# Point mutations in a minibinder against muconolactone Delta-isomerase

A histidine on one helix of the target, muconolactone Delta-isomerase from Actinomycetes, marked this binding site: three aromatic side chains of the starting 63-residue minibinder gathered around it. All structures and binding outcomes here were computed, and none was measured.

Target sequence: MEFLVRTENLLPPETSDETRERLRAAERERAQQLRAAGTLKRLWRVPGRNATVGLYEAEDPAVLHEALTSLPMWKWMDVRVEALATHPQER

Starting binder: NKLSDEEKDKLFYDAVRILVEKGVVFDYKKLDRSIEKYKESDDDKYEREFIKLVEDMLAEGRQ

Co-folded model of the target and the binder:
């Protein structure tokens, strides 16, 4: 099952540049792991916003939840989820 | 009877499954915060609040 996941990063503006870069680096590394596992299929940035759209694939909600909550910035994310089904033209 | 953390997790995953099967775009963090309150307090009023949140999401698609 595929999930379209829309995130907005709400890291407090008072966060130091050092902490911000450390979190970004950890997030990139975790995202690379999820991509290697096949759980994270694709990422887009939303121009002009601190926001991301991700295409996730998971067998069930537990797998999706583990992936999302494992992201270093999880606690500062606003997250919306929409499930996707295979379009007949993609079979 | 009080649910274990594992049973509360199942309640959460079942709610996500229902929402996605109905094609609802929903506030994932709000749903997560609601189940976490239930896990923290272990008071079944939070189970009712969680279920109410899911029902509201199904009816409105947010908030």
């Amino acid at each position: 099952m595929e999930f379209l996941v829309r995130t907005e990063n709400l890291l407090p503006p008072e966060t130091s540049d050092e902490t911000r870069e450390r979190l970004r680096a950890a997030e990139r590394e975790r995202a690379q792991q999820l991509r290697a596992a096949g759980t994270l299929k694709r990422l887009w940035r939303v121009p002009g916003r601190n926001a991301t759209v991700g295409l996730y694939e998971a067998e069930d909600p537990a797998v999706l939840h583990e992936a999302l909550t494992s992201l270093p910035m999880w606690k500062w994310m606003d997250v919306r989820v929409e499930a996707l089904a295979t379009h007949p033209q993609e079979r | 009877n009080k649910l274990s953390d594992e049973e509360k997790d199942k309640l959460f995953y079942d709610a996500v499954r229902i929402l996605v099967e109905k094609g609802v775009v929903f506030d994932y963090k709000k749903l997560d915060r609601s189940i976490e309150k239930y896990k923290e307090s272990d008071d079944d009023k939070y189970e009712r609040e969680f279920i109410k949140l899911v029902e509201d999401m199904l009816a409105e698609g947010r908030q």

That histidine was target His65, and its partners were binder Phe12, Tyr13 and Tyr28. The binder's first helix lay over target Pro61, the following loop ran along the target strand carrying Val81, and the second helix met target Trp74. Each variant was made from, and compared with, the best design so far, called the reference.

## p.Arg62Val

In the predictions, p.Arg62Val left the binder about as potent as the reference. Binder position 62 sat in the third helix, where neither arginine nor valine kept any lasting contact with the target, which probably explains why losing the charge mattered so little. Arg62 stayed.

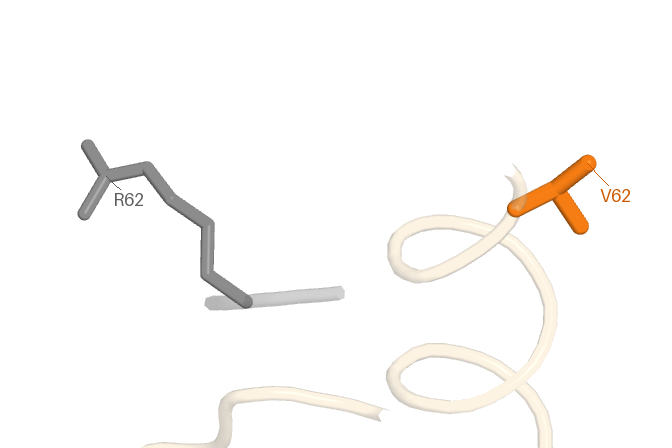
Close-up of p.Arg62Val with the old binder laid onto the new pose, the old side chain gray and the new one orange; target residues, blue in close-ups, are too distant to appear. Dashes in these pictures mark polar contacts in a single prediction; some don't hold up in repeat predictions, and the text doesn't count them.

## p.Arg17Lys

The p.Arg17Lys variant looked like neither a better nor a worse predicted binder than the reference. Arg17, in the binder's first helix, rested against target Pro61, whereas lysine kept the positive charge but only grazed that ring. The packing apparently contributed little, and the mutation was not kept.

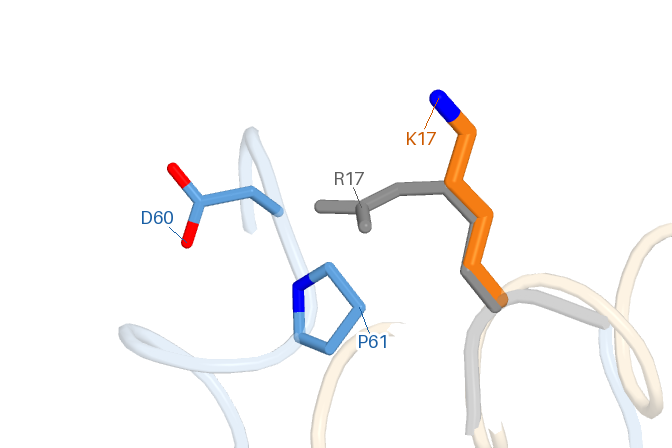
Binder p.Arg17Lys beside target Asp60 and Pro61.

## p.Phe12Tyr

Here was the deal with p.Phe12Tyr: it was predicted to bind worse than the reference. Both rings, projecting from the binder's first helix, packed against target His65. Elsewhere, binder Asp27 lost its proximity to the like-charged target Asp78, hardly an obvious penalty. The contacts did not explain the drop, though the added hydroxyl may have been awkward to accommodate. Phe12 stayed.

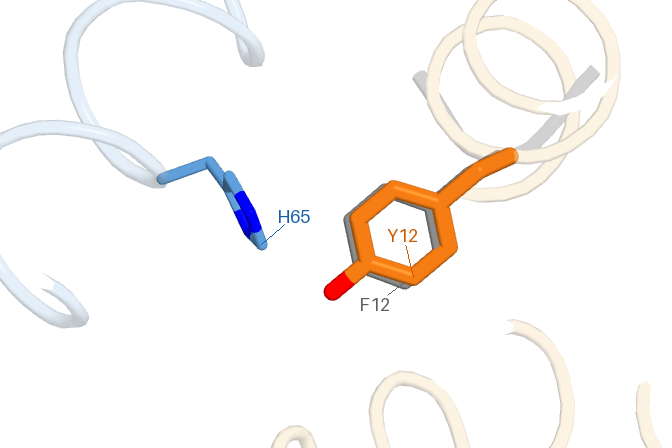
Binder p.Phe12Tyr with target His65.

## p.Tyr28Arg

As modelled, p.Tyr28Arg made the binder far less potent than the reference. Tyr28, at the start of the binder's second helix, hydrogen-bonded to target His65 and nestled among target His65, Leu68, Trp74, Val79 and Val81, while its backbone bonded to that of Val79. With arginine, no reliable binding arrangement emerged. A flexible, charged side chain probably suited this largely hydrophobic pocket poorly, and Tyr28 was retained.

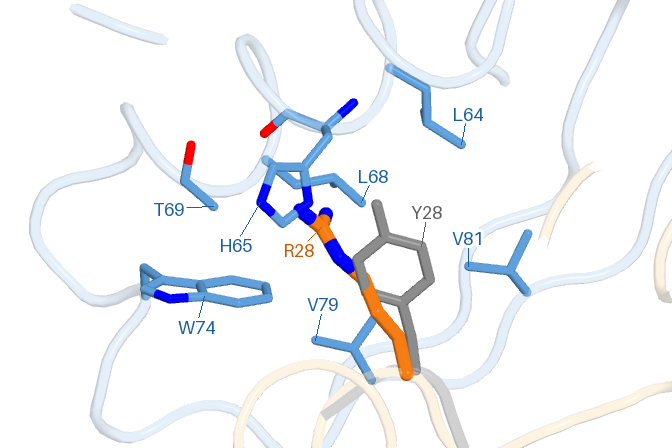
The p.Tyr28Arg variant laid onto the earlier design's pose, with target residues including His65, Leu68, Trp74, Val79 and Val81.

## p.Arg17Glu

The p.Arg17Glu variant looked level with the reference in predicted binding. Like lysine, glutamate only brushed target Pro61, and binder Asp27 also ceased to sit near target Asp78. Since even a charge reversal made no clear difference, the target seemed indifferent to the charge at binder position 17. The starting design remained the reference.

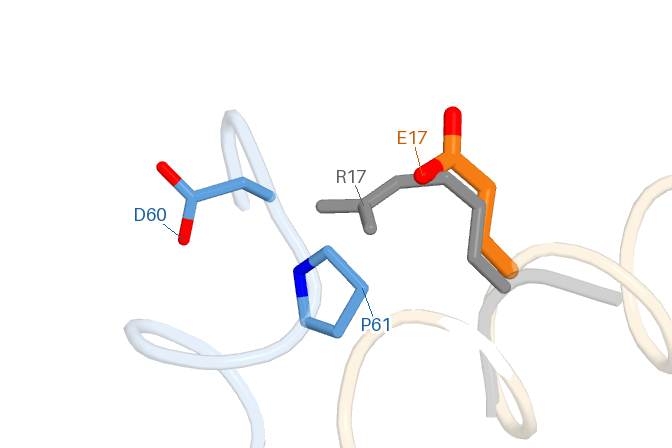
Binder p.Arg17Glu near target Asp60 and Pro61.

## p.Ala15Gly

The story with p.Ala15Gly was that it was computed to bind better than the reference. Neither alanine nor glycine at this spot in the binder's first helix held a steady contact with the target, so the contacts offered no explanation. Glycine usually destabilizes a helix; removing the methyl group might have let the binder's helices settle differently, but that is a guess. Gly15 was carried forward.

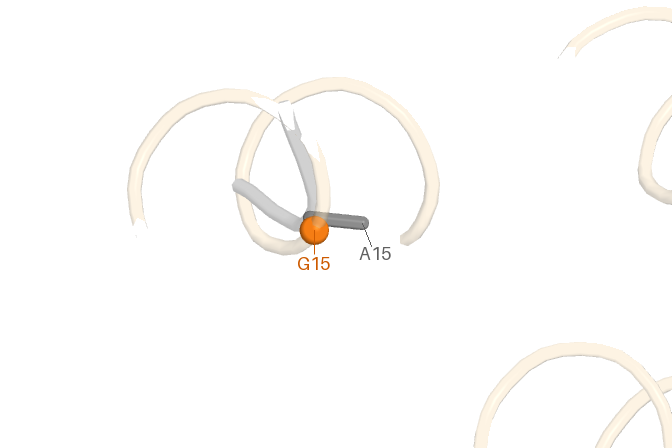
Binder p.Ala15Gly, with no target residue near enough to draw.

## p.Phe12Ala

Relative to the new reference, p.Phe12Ala left the binder with far lower predicted potency. The ring of binder Phe12 had leaned on target His65, and once it was cut back to a methyl group, the binder could not be placed on the target with any certainty. Alanine was presumably too short to reach the histidine. The mutation was dropped.

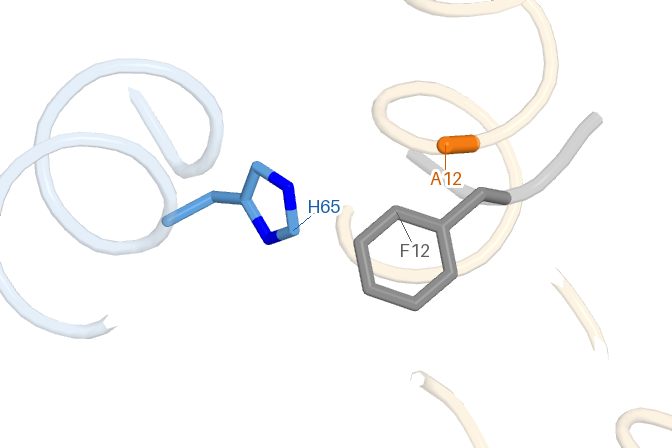
Binder p.Phe12Ala opposite target His65.

## p.Val16Met

The p.Val16Met variant looked like a far worse binder than the reference in the modelling. Val16, in the binder's first helix, sat against target Pro61. Methionine kept that contact and also reached target Phe3, but binder Tyr13 lost its packing against target His65. The longer side chain may have nudged the helix out of position, so an added contact need not be a gain. Val16 stayed.

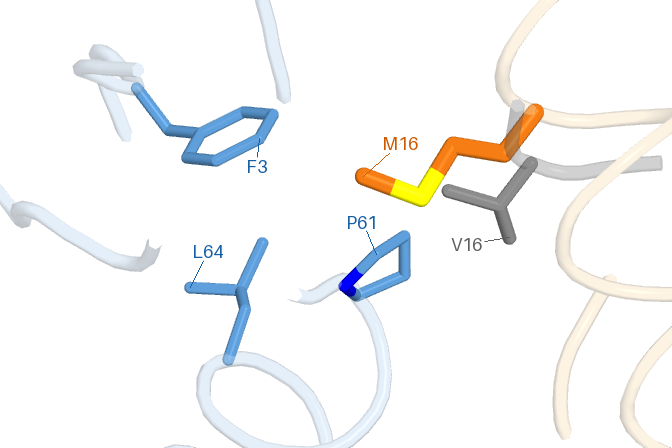
Binder p.Val16Met among target Phe3, Pro61 and Leu64.

## p.Asp27Thr

As for p.Asp27Thr, it was expected to bind far worse than the reference. Binder Asp27 only skimmed target Val79 and Arg80, yet the threonine variant had no dependable bound position. Such light contacts could not account for so large a loss. Since Asp27 sat in the loop just before the second helix, a beta-branched replacement may have disturbed the local backbone. Asp27 was retained.

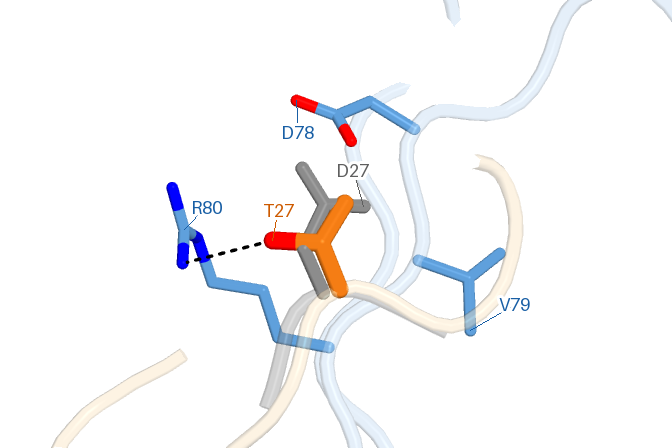
Binder p.Asp27Thr alongside target Asp78, Val79 and Arg80.

## p.Phe12Ser

By prediction, p.Phe12Ser rendered the binder far less potent than the reference. Small, polar serine removed the ring that had covered target His65, and again no trustworthy complex resulted. Taken with alanine and the milder loss for tyrosine, this suggested that binder position 12 needed a large side chain, preferably a nonpolar one. The reference was unchanged.

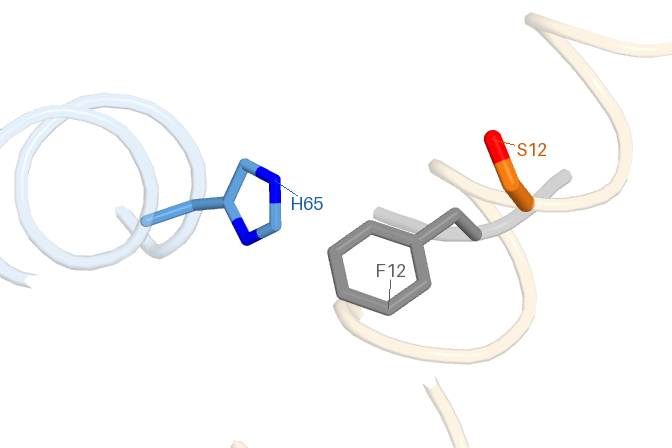
Binder p.Phe12Ser with target His65.

## p.Val25Asp

The p.Val25Asp variant looked like a better predicted binder than the reference. Val25, in the binder's loop, had simply packed against target Glu82. Aspartate kept that packing and added salt bridges to target Arg6 and Arg80, plus a backbone hydrogen bond to Arg80. These gains apparently outweighed both the like charge of nearby Glu82 and the loss of a hydrogen bond from binder Lys29 to the backbone of target Lys75. Asp25 joined Gly15 in the reference.

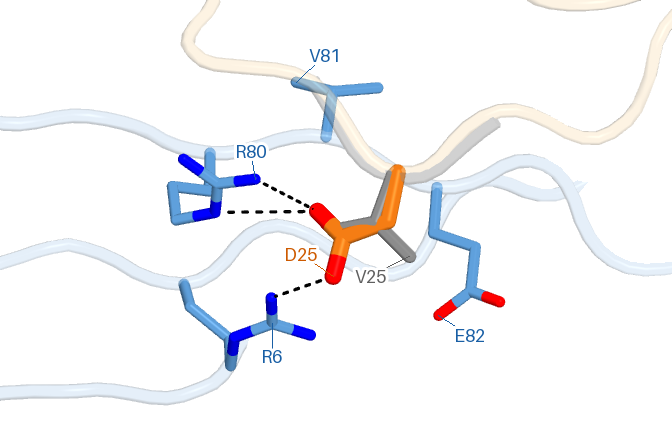
Binder p.Val25Asp with target Arg6, Arg80, Val81 and Glu82.

## p.Asp32Pro

Here was how p.Asp32Pro came out: its computed binding was far worse than the reference's. Asp32, in the binder's second helix, had lain against target Trp74, and with proline the binder found no convincing placement. Proline lacks the amide hydrogen that helical bonding requires, so it probably distorted the helix that also presented Tyr28 and Lys29. Asp32 stayed.

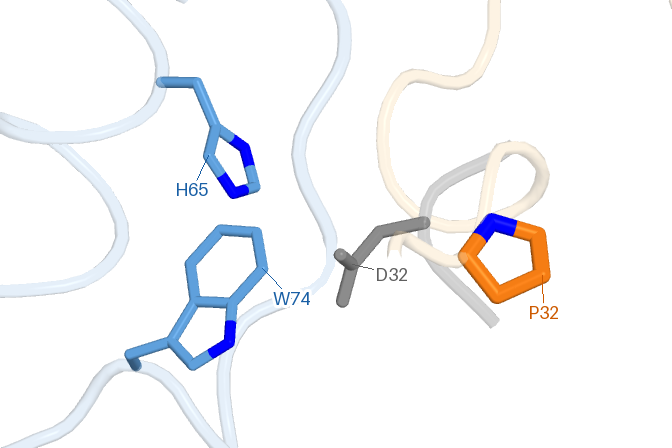
Binder p.Asp32Pro near target His65 and Trp74.

## p.Val20Ala

In the model, p.Val20Ala made the binder more potent than the reference. There, Val20 of the binder's first helix pressed against target Met1, Phe3 and Ala83, all of which alanine touched only lightly. Less contact does not by itself explain a gain, but valine may have crowded this patch and kept the rest of the interface from seating comfortably. Ala20 was carried forward with Gly15 and Asp25.

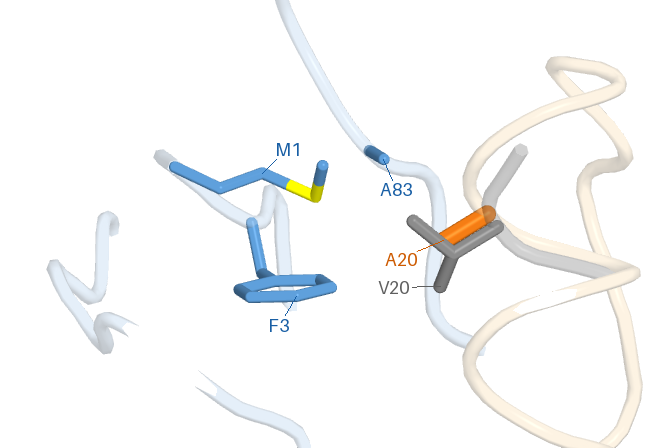
Binder p.Val20Ala facing target Met1, Phe3 and Ala83.

## p.Tyr28Leu

The p.Tyr28Leu variant looked like a worse binder than the reference by prediction. Leucine preserved the backbone bond to target Val79 and the packing against target His65, Trp74, Val79 and Val81, but lost the contact with Leu68 and the hydrogen bond to His65. Binder Tyr13 picked up a hydrogen bond to that histidine, while binder Lys29 lost its backbone bond to target Val79. Leucine seemed to suit the pocket better than arginine had, without matching tyrosine's reach or hydroxyl. Tyr28 stayed.

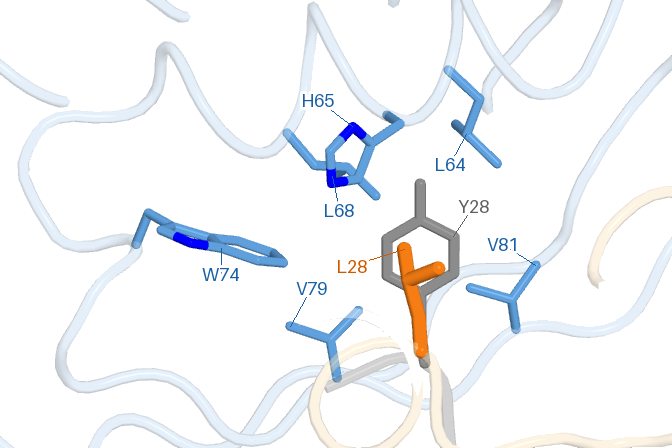
Binder p.Tyr28Leu amid target Leu64, His65, Leu68, Trp74, Val79 and Val81.

## p.Phe26His

The upshot for p.Phe26His was weaker predicted binding than the reference. Phe26, in the binder's loop, paired backbone to backbone with target Val81 and packed against it. Histidine did both and added a hydrogen bond to the Val81 backbone, but binder Asp25 lost its backbone bond to target Arg80. The smaller, more polar ring may have matched this nonpolar spot less well. It was not adopted.

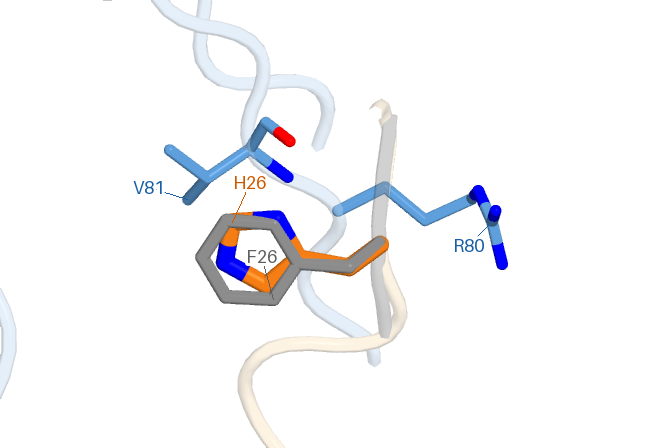
Binder p.Phe26His beside target Arg80 and Val81.

## p.Asp25Ser

As computed, p.Asp25Ser left the binder about as potent as the reference. By this stage, binder Asp25 formed a salt bridge with target Arg80 but no longer with Arg6. Serine replaced that bridge with a hydrogen bond, keeping the backbone bond to Arg80 and the packing against target Glu82. Relief from repulsion by Glu82 plausibly offset the lost attraction. Asp25 remained.

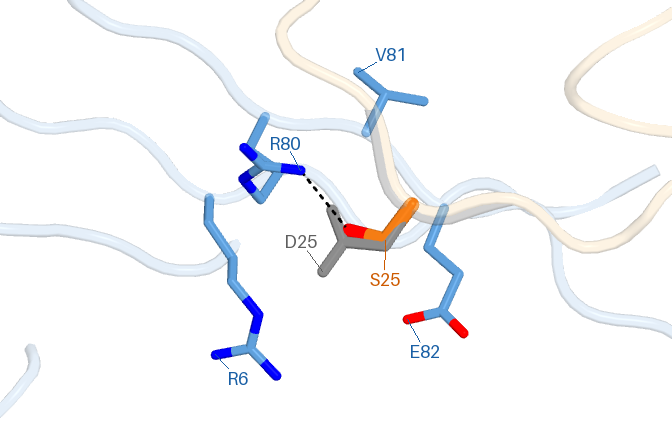
Binder p.Asp25Ser with target Arg6, Arg80, Val81 and Glu82.

## p.Phe26Tyr

The p.Phe26Tyr variant looked like a far worse predicted binder than the reference. Tyrosine in the binder's loop kept both the backbone pairing and the packing with target Val81, so the contacts left the loss unexplained. Together with histidine, it hinted that polar groups on this ring were poorly tolerated. Phe26 stayed.

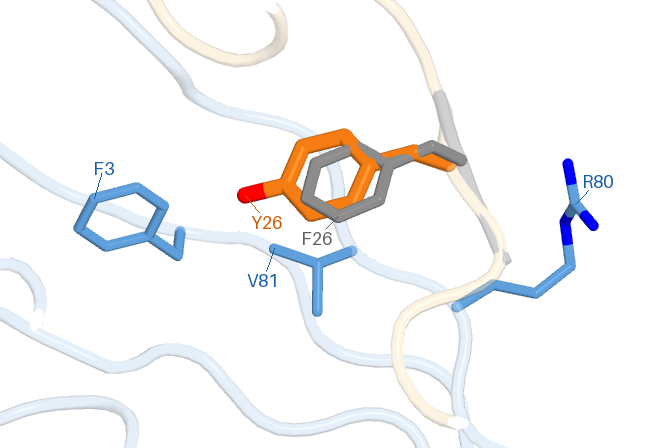
Binder p.Phe26Tyr with target Phe3, Arg80 and Val81.

## The design with p.Ala15Gly, p.Val20Ala and p.Val25Asp

The best design of the series combined these three mutations. Its predicted binding was far better than that of the start, and its interface was modelled with confidence.

Final binder: NKLSDEEKDKLFYDGVRILAEKGVDFDYKKLDRSIEKYKESDDDKYEREFIKLVEDMLAEGRQ

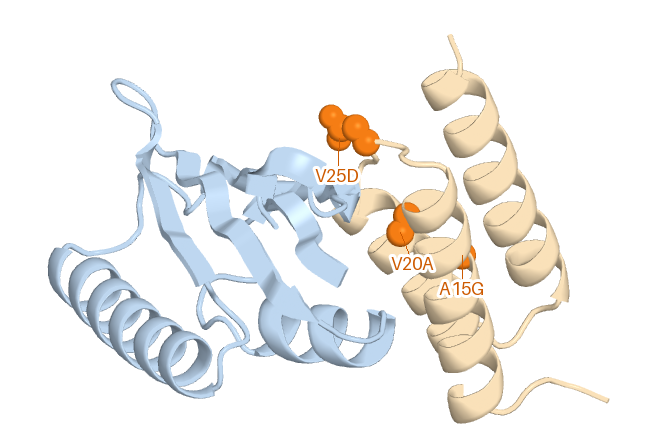
The whole final complex, with the target pale blue, the binder pale orange and the side chains that differ from the start as orange spheres.

## What this target wanted from a binder

The predictions favored an interface built on three aromatic binder residues: Phe12 against target His65, Tyr28 bonding to that histidine while filling the hydrophobic pocket beside it, and Phe26 against target Val81. Backbone hydrogen bonds from binder Phe26, Tyr28 and Lys29 tied the design to the target strand at Val79 and Val81. Binder Tyr13 and Lys29 also packed against the target, but neither was varied.

Around that core, the predictions favored compact side chains on the binder's first helix, with glycine at 15, valine at 16 and alanine at 20. Binder position 25 did best with a small polar residue able to engage target Arg80, whether aspartate or serine. Positions 17 and 62 tolerated the replacements tried.

The changes to avoid in the binder, by these predictions, were shrinking Phe12, putting polar rings at 12 or 26, exchanging Tyr28 for arginine or leucine, lengthening Val16 to methionine, replacing Asp27 with threonine, and placing proline at 32 in the helix that met target Trp74.